# A nanobody against a bacterial dehydratase

The target is a putative pterin-4-alpha-carbinolamine dehydratase from bacteria.

Target sequence: MAALSKAEIQEKLKSLPEWSLAGNEIHRKFTLKSFMPAIAFVNKIAEAAEQANHHPDITINYNQVSINLSTHSEGGITQKDFQLAETLDKIYSAGS

Starting nanobody sequence: QVQLQESGGGLVQPGGSLRLSCAASGYTDDNVVMNWVRQAPGEGREWVSGILLFIDVPYYADSVKGRFTIARDNVKNTLYLLMDSLKSDDTAVYYCARRKLISGRLQTFDYWGQGTQVTVSS

In silico complex, binder last:
């Protein structure tokens, strides 16, 4: 799986409007109702990451969960990053 | 189209257990949340639990966490709600219902079962 071009990244981001390009990563911050729902969300996305064998950078600030995705082995952003981003959006939406 | 049929309701004493089933037919898309929703007499519908079929991720209302378990059998295309430690205020008609995810956004309920009665009474 090869790193995506800037044009390909921009095209894929059109379908993921809550995600943005941040350096060599794609990024989204998820806001939960409170701390325990944020932890529950992290546990759900951890399970999804294990199933995909592809793991995000996760930062938890109280009720906010910040996610950064890239594919270090390819030196950039790949289809795996976008596939996991879509899954995380689905997990977040289903919990709302 | 999709058809949903619930079963397994009945009369149970407080502290007891029940397992509800929802048989689904015509179902081919895993990009959905399958749900249990209940309605007590004279009240509005209350969401109870859901499962995102794509990756089997369960969700629970605060009122049932730790007592209820949602599960599915992919082979039989059947959704279950395992209810433990039942209380009188769990008395309601329980519906199986579906919501699709389109472009990462959860849609309104598009299919409902006919409901199964659960009565928790001594």
């Amino acid at each position: 799986m090869a790193a995506l071009s800037k044009a390909e990244i921009q095209e894929k981001l059109k379908s993921l409007p809550e995600w943005s390009l941040a350096g060599n990563e794609i990024h989204r911050k998820f806001t939960l109702k409170s701390f325990m729902p944020a932890i529950a969300f992290v546990n759900k996305i951890a399970e999804a990451a294990e199933q995909a064998n592809h793991h995000p950078d996760i930062t938890i600030n109280y009720n906010q969960v910040s996610i950064n995705l890239s594919t270090h082995s390819e030196g950039g952003i790949t289809q795996k990053d976008f596939q996991l981003a879509e899954t995380l959006d689905k997990i977040y939406s289903a919990g709302s | 189209q999709v058809q949903l049929q619930e079963s397994g309701g009945g009369l149970v004493q407080p502290g007891g257990s029940l397992r509800l089933s929802c048989a689904a037919s015509g179902y081919t898309d895993d990009n959905v949340v399958m749900n249990w929703v209940r309605q007590a007499p004279g009240e509005g519908r209350e969401w109870v639990s859901g499962i995102l079929l794509f990756i089997d991720v369960p969700y629970y209302a605060d009122s049932v966490k730790g007592r209820f378990t949602i599960a599915r059998d992919n082979v039989k295309n059947t959704l279950y709600l395992l209810m433990d430690s039942l209380k009188s205020d769990d008395t309601a008609v329980y519906y199986c219902a579906r919501r699709k995810l389109i472009s990462g956004r959860l849609q309104t309920f598009d299919y409902w079962g006919q409901g199964t009665q659960v009565t928790v009474s001594s």

The site is a helical surface running from K44 to Q51 and from E86 to G95 of the target. Numbering is sequential along each chain and follows no antibody scheme. All structures and binding effects here are computed, not measured. Each step makes one change to the parent, the best design so far.

## CDR2 against the target's K44, K90 and I91

Step 1. The binder's V57 rests against the target's K44. Will the target be bound less tightly after V57W?

Result: Yes, less tightly, the prediction says. The variant finds no reliable placement on the target, perhaps because tryptophan's double ring needs too much room.

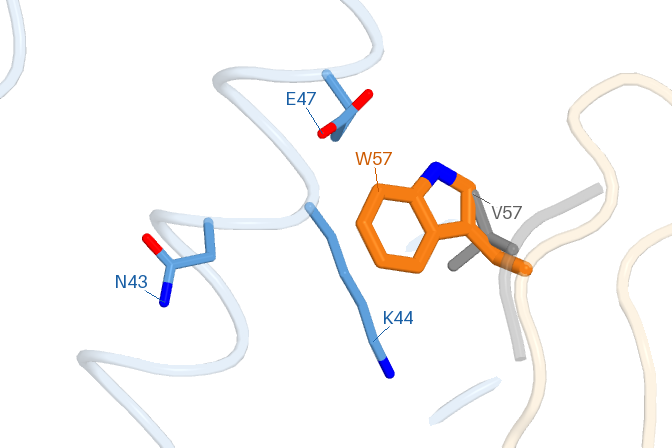
V57W near the target's N43, K44 and E47, with the old side chain gray, the new one orange and target residues blue. Each close-up shows one of several predicted models, with close polar atoms joined by dashes; the discussion ignores those that don't recur across predictions.

Step 2. The binder's Y59 lies against the target's K44, A94 and G95 and hydrogen-bonds to the backbone of I91. Is binding lost with Y59F?

Result: Yes, predicted binding declines, and the bound arrangement becomes uncertain. Phenylalanine lacks only the hydroxyl, which suggests that the hydrogen bond matters.

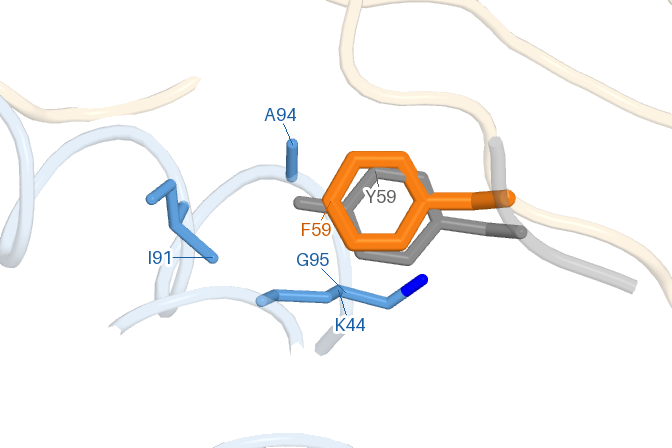
Y59F with the target's K44, I91, A94 and G95.

Step 3. The binder's L52 touches the target's K90 and I91. True or false: the L52Q variant would outperform the parent in binding the target.

Result: False, it is predicted to underperform, with no dependable pose. A polar amide probably suits I91 and the hydrocarbon stem of K90 poorly.

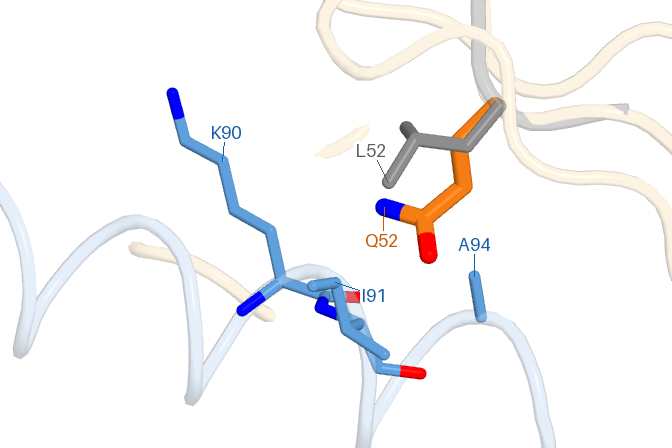
L52Q laid onto the parent's pose, beside the target's K90, I91 and A94.

Step 4. L52I keeps a hydrophobic side chain at that same contact with the target's K90 and I91. What is the net effect on binding?

Result: A net loss in predicted binding, again without a settled pose. Isoleucine branches closer to the backbone than leucine does, so shape seems to count along with hydrophobicity.

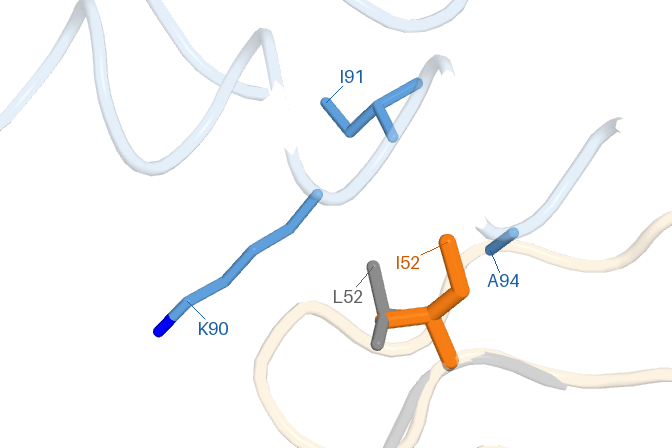
L52I laid onto the parent's pose, beside the target's K90, I91 and A94.

## CDR3 along the target's C-terminal helix

Step 5. The parent is still the starting design, whose L101 leans on the target's K90. Would L101Y help or hurt the interaction?

Result: It is predicted to help, and L101Y is carried forward. Tyrosine keeps the K90 contact and adds a hydrogen bond to that residue's backbone, a plausible source of the gain. Elsewhere, the binder's I55 gains a backbone hydrogen bond to the target's Q51. Meanwhile the binder's V33 eases away from the target's A94, and its G104 and L106 lose backbone hydrogen bonds to the target's S93.

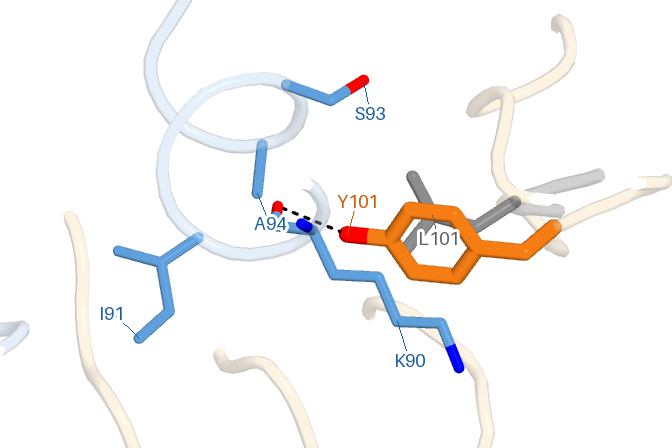
L101Y with the target's K90, I91, S93 and A94.

Step 6. The binder's S103 makes no lasting contact with the target. Is the nanobody a worse binder after S103G?

Result: No, it is predicted to bind better, and S103G joins L101Y in the parent. Glycine only grazes the target's E86 and K90, but the binder's L106 recovers its backbone hydrogen bond to the target's S93. Glycine's flexibility may let the loop settle more comfortably.

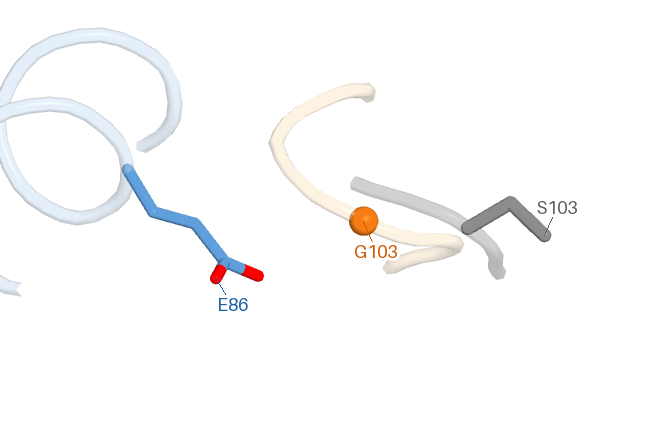
S103G near the target's E86.

## CDR2 and CDR1 around the target's K90 and A94

Step 7. The binder's Y59 still meets the target's K44, A94 and G95 and bonds to the I91 backbone. Will the target be bound less tightly after Y59L?

Result: Yes, far less tightly by prediction, and no trustworthy pose emerges. Leucine has neither the hydroxyl nor the flat ring, so it probably sacrifices packing as well as the hydrogen bond.

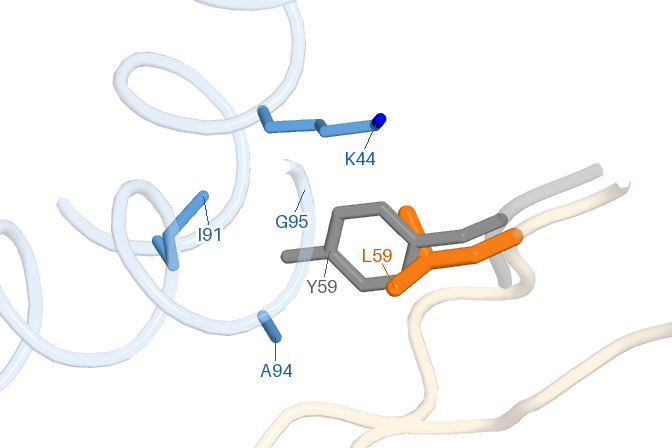
Y59L with the target's K44, I91, A94 and G95.

Step 8. In CDR1, the binder's N31 hydrogen-bonds to the target's K90. Is binding lost with N31T?

Result: Yes, computed binding declines sharply, and the complex is poorly defined. Threonine is also polar, but its hydroxyl sits nearer the backbone and may fail to reach the lysine.

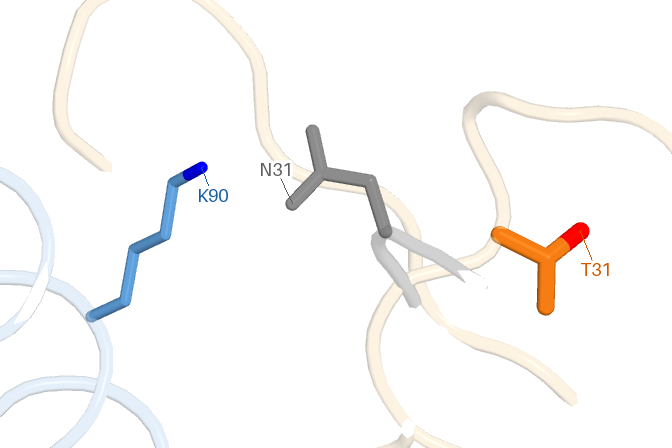
N31T laid onto the parent's pose, beside the target's K90.

Step 9. The binder's V33 now only brushes the target's A94. True or false: the V33E variant would outperform the parent.

Result: False, it is predicted to underperform badly, with no clear placement. A light contact need not mean spare room: glutamate may force a longer, charged side chain into a sheltered, nonpolar spot.

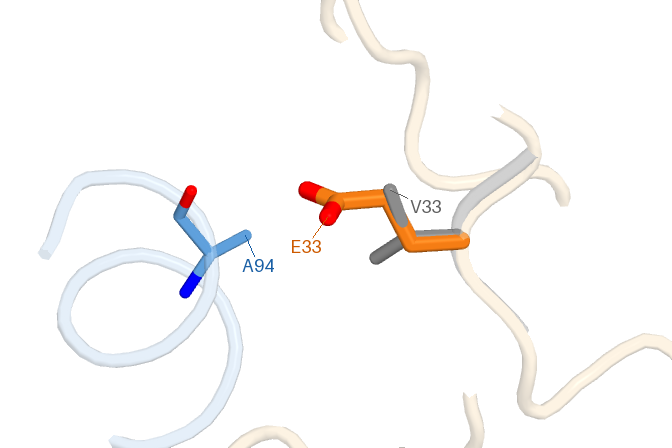
V33E laid onto the parent's pose, beside the target's A94.

## CDR3 beside the target's K90 and S93

Step 10. The binder's Y101 lies along the target's K90 and hydrogen-bonds to its backbone. What is the net effect of Y101I on binding?

Result: A large net loss in predicted binding. Isoleucine still touches K90 but loses the hydrogen bond. The binder's V33 regains its contact with the target's A94, and its G104 bonds again to the target's S93, yet these apparently cannot replace what tyrosine supplies.

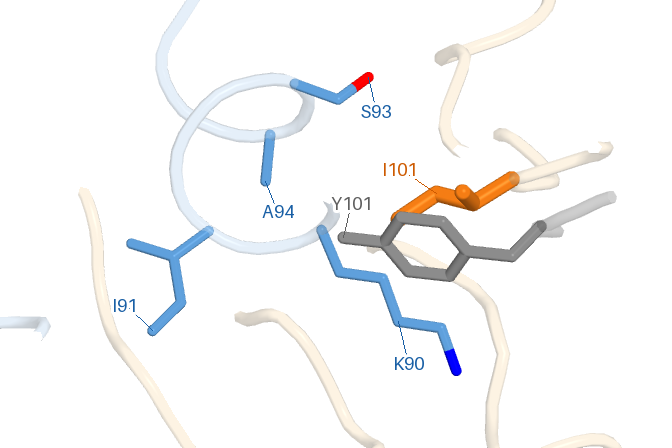
Y101I with the target's K90, I91, S93 and A94.

Step 11. The binder's L106 covers the target's S93 and A94 and makes a backbone hydrogen bond to S93. Would L106G help or hurt the interaction?

Result: It is predicted to hurt greatly, leaving the pose in doubt. Glycine could still form a backbone bond, so the likelier costs are lost side-chain packing and a looser loop.

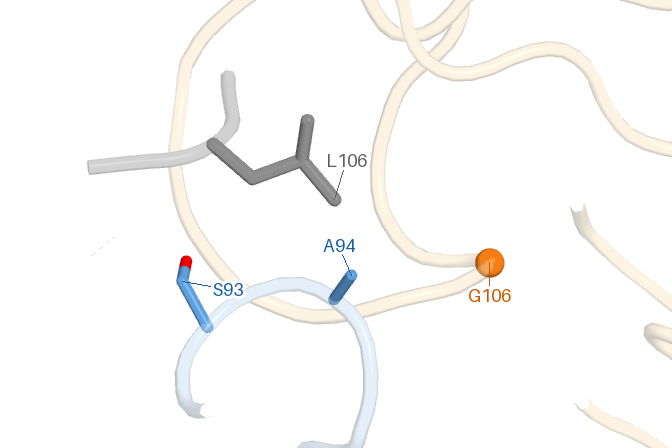
L106G laid onto the parent's pose, beside the target's S93 and A94.

## The edges of the site at the target's Q51 and E86

Step 12. The binder's I55 sits against the target's Q51 and I91. Is the nanobody a worse binder after I55F?

Result: Yes, it is expected to bind far worse, and it cannot be placed with confidence. This position touches both helices, and a broad, rigid ring may not fit where they meet.

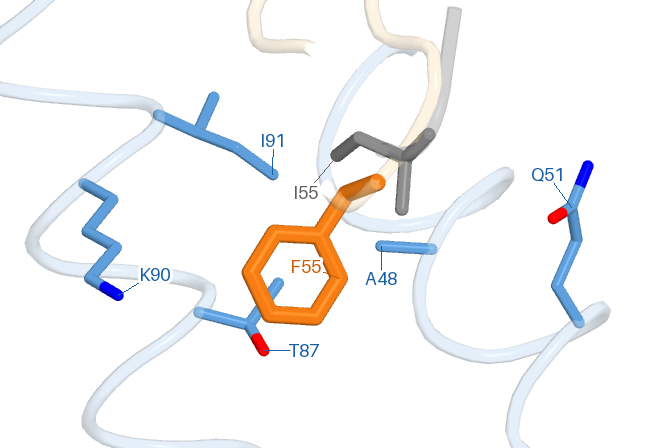
I55F with the target's A48, Q51, T87, K90 and I91.

Step 13. The binder's G103 skims the target's E86 and K90. Will the target be bound less tightly after G103H?

Result: Yes, less tightly, as modelled. Histidine finds no stable contact with the target. Since serine also trails glycine, the loop may favor a conformation that is easier without a side chain.

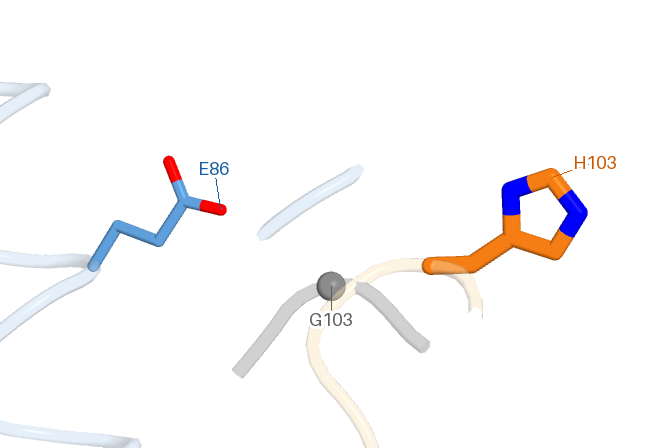
G103H near the target's E86.

## CDR2 beside the target's K44

Step 14. The binder's V57 still rests against the target's K44. Is binding lost with V57L?

Result: No, predicted binding is gained, and V57L joins L101Y and S103G in the parent. Leucine keeps the K44 contact and also reaches the target's E47 and I91. It seems long enough to bridge the helices without the bulk of tryptophan.

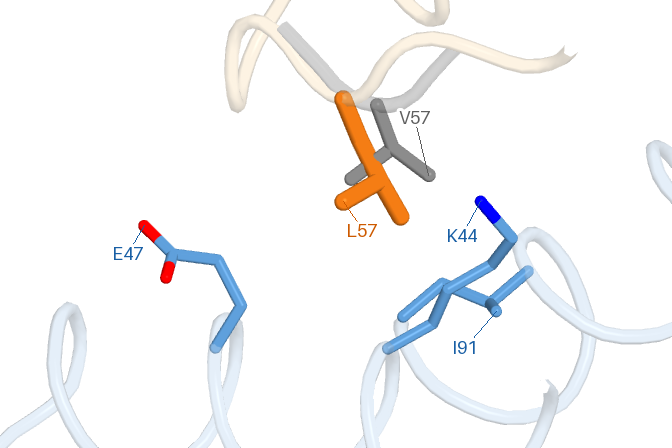
V57L with the target's K44, E47 and I91.

## CDR3 at the backbone of the target's K90

Step 15. In this parent, Y101 retains its packing and backbone hydrogen bond with the target's K90. True or false: the Y101H variant would outperform the parent.

Result: False, it is predicted to fall far short. Histidine keeps both interactions, so the contacts do not explain the loss. Tyrosine's larger ring or the geometry of its bond may matter.

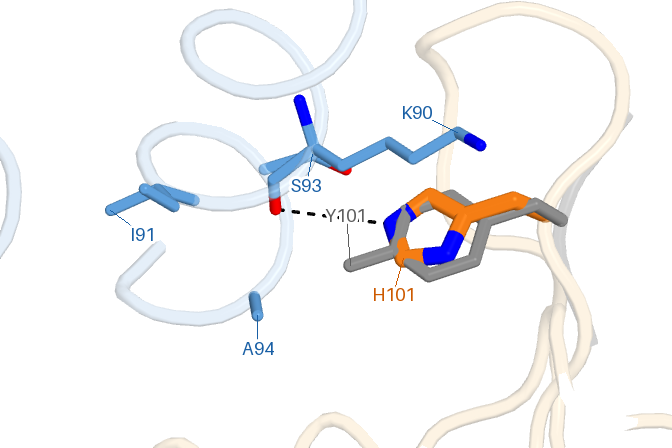
Y101H with the target's K90, I91, S93 and A94.

Step 16. Y101I again replaces the tyrosine that touches and bonds to the target's K90, now in a binder carrying L57. What is the net effect on binding?

Result: Again a large net loss in computed binding. Isoleucine touches K90 without the hydrogen bond, and the binder's V33 returns to the target's A94. The added CDR2 packing does not appear to make tyrosine dispensable.

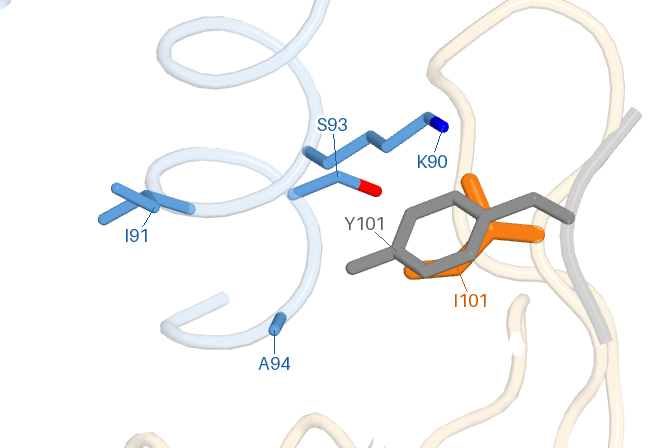
Y101I beside the target's K90, I91, S93 and A94.

Step 17. Y101L restores the starting residue at this same contact with the target's K90. Would it help or hurt the interaction?

Result: It is predicted to hurt greatly, so the parent keeps Y101. Leucine meets K90 but makes no hydrogen bond. Taken with isoleucine and histidine, this suggests that tyrosine's size and polar tip work together.

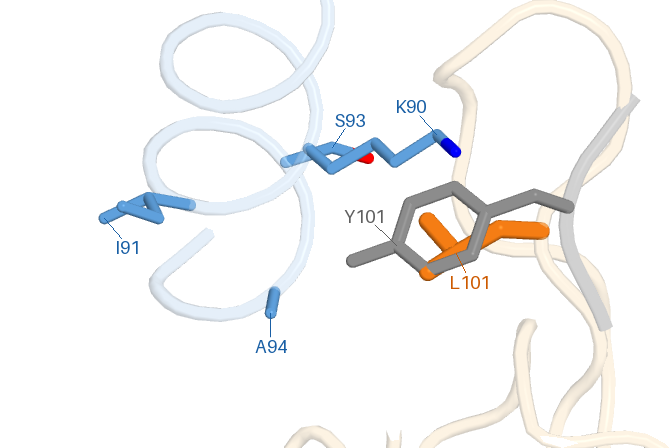
Y101L with the target's K90, I91, S93 and A94.

## The interface as a whole

The best design carries V57L, L101Y and S103G. It is predicted to bind far better than the start, with a confidently modelled interface.

Final nanobody sequence: QVQLQESGGGLVQPGGSLRLSCAASGYTDDNVVMNWVRQAPGEGREWVSGILLFIDLPYYADSVKGRFTIARDNVKNTLYLLMDSLKSDDTAVYYCARRKYIGGRLQTFDYWGQGTQVTVSS

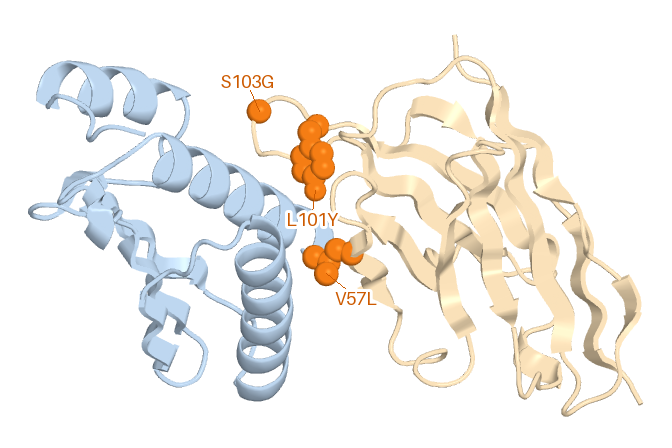
The final complex, with the target pale blue, the binder pale orange and the side chains that differ from the start as orange spheres.

What does this target want from a binder? The predictions favor closely fitted hydrophobic side chains around the target's I91: leucine at binder position 52, isoleucine at 55 and leucine at 57. Two untested binder residues accompany them, F54 against the target's T87 and K90, and P58 with a backbone hydrogen bond to the target's K44.

They also favor tyrosines at binder positions 59 and 101, each combining packing with a hydrogen bond to the target's backbone. Asparagine at 31 reaches the target's K90, leucine at 106 covers its S93 and A94, and glycine at 103 probably helps CDR3 settle.

In the binder, the predictions argue against large rings at 55 and 57, a polar or beta-branched residue at 52, glutamate at 33, threonine at 31, glycine at 106 and serine or histidine at 103. They also disfavor every replacement tried for either tyrosine, even those that keep a ring.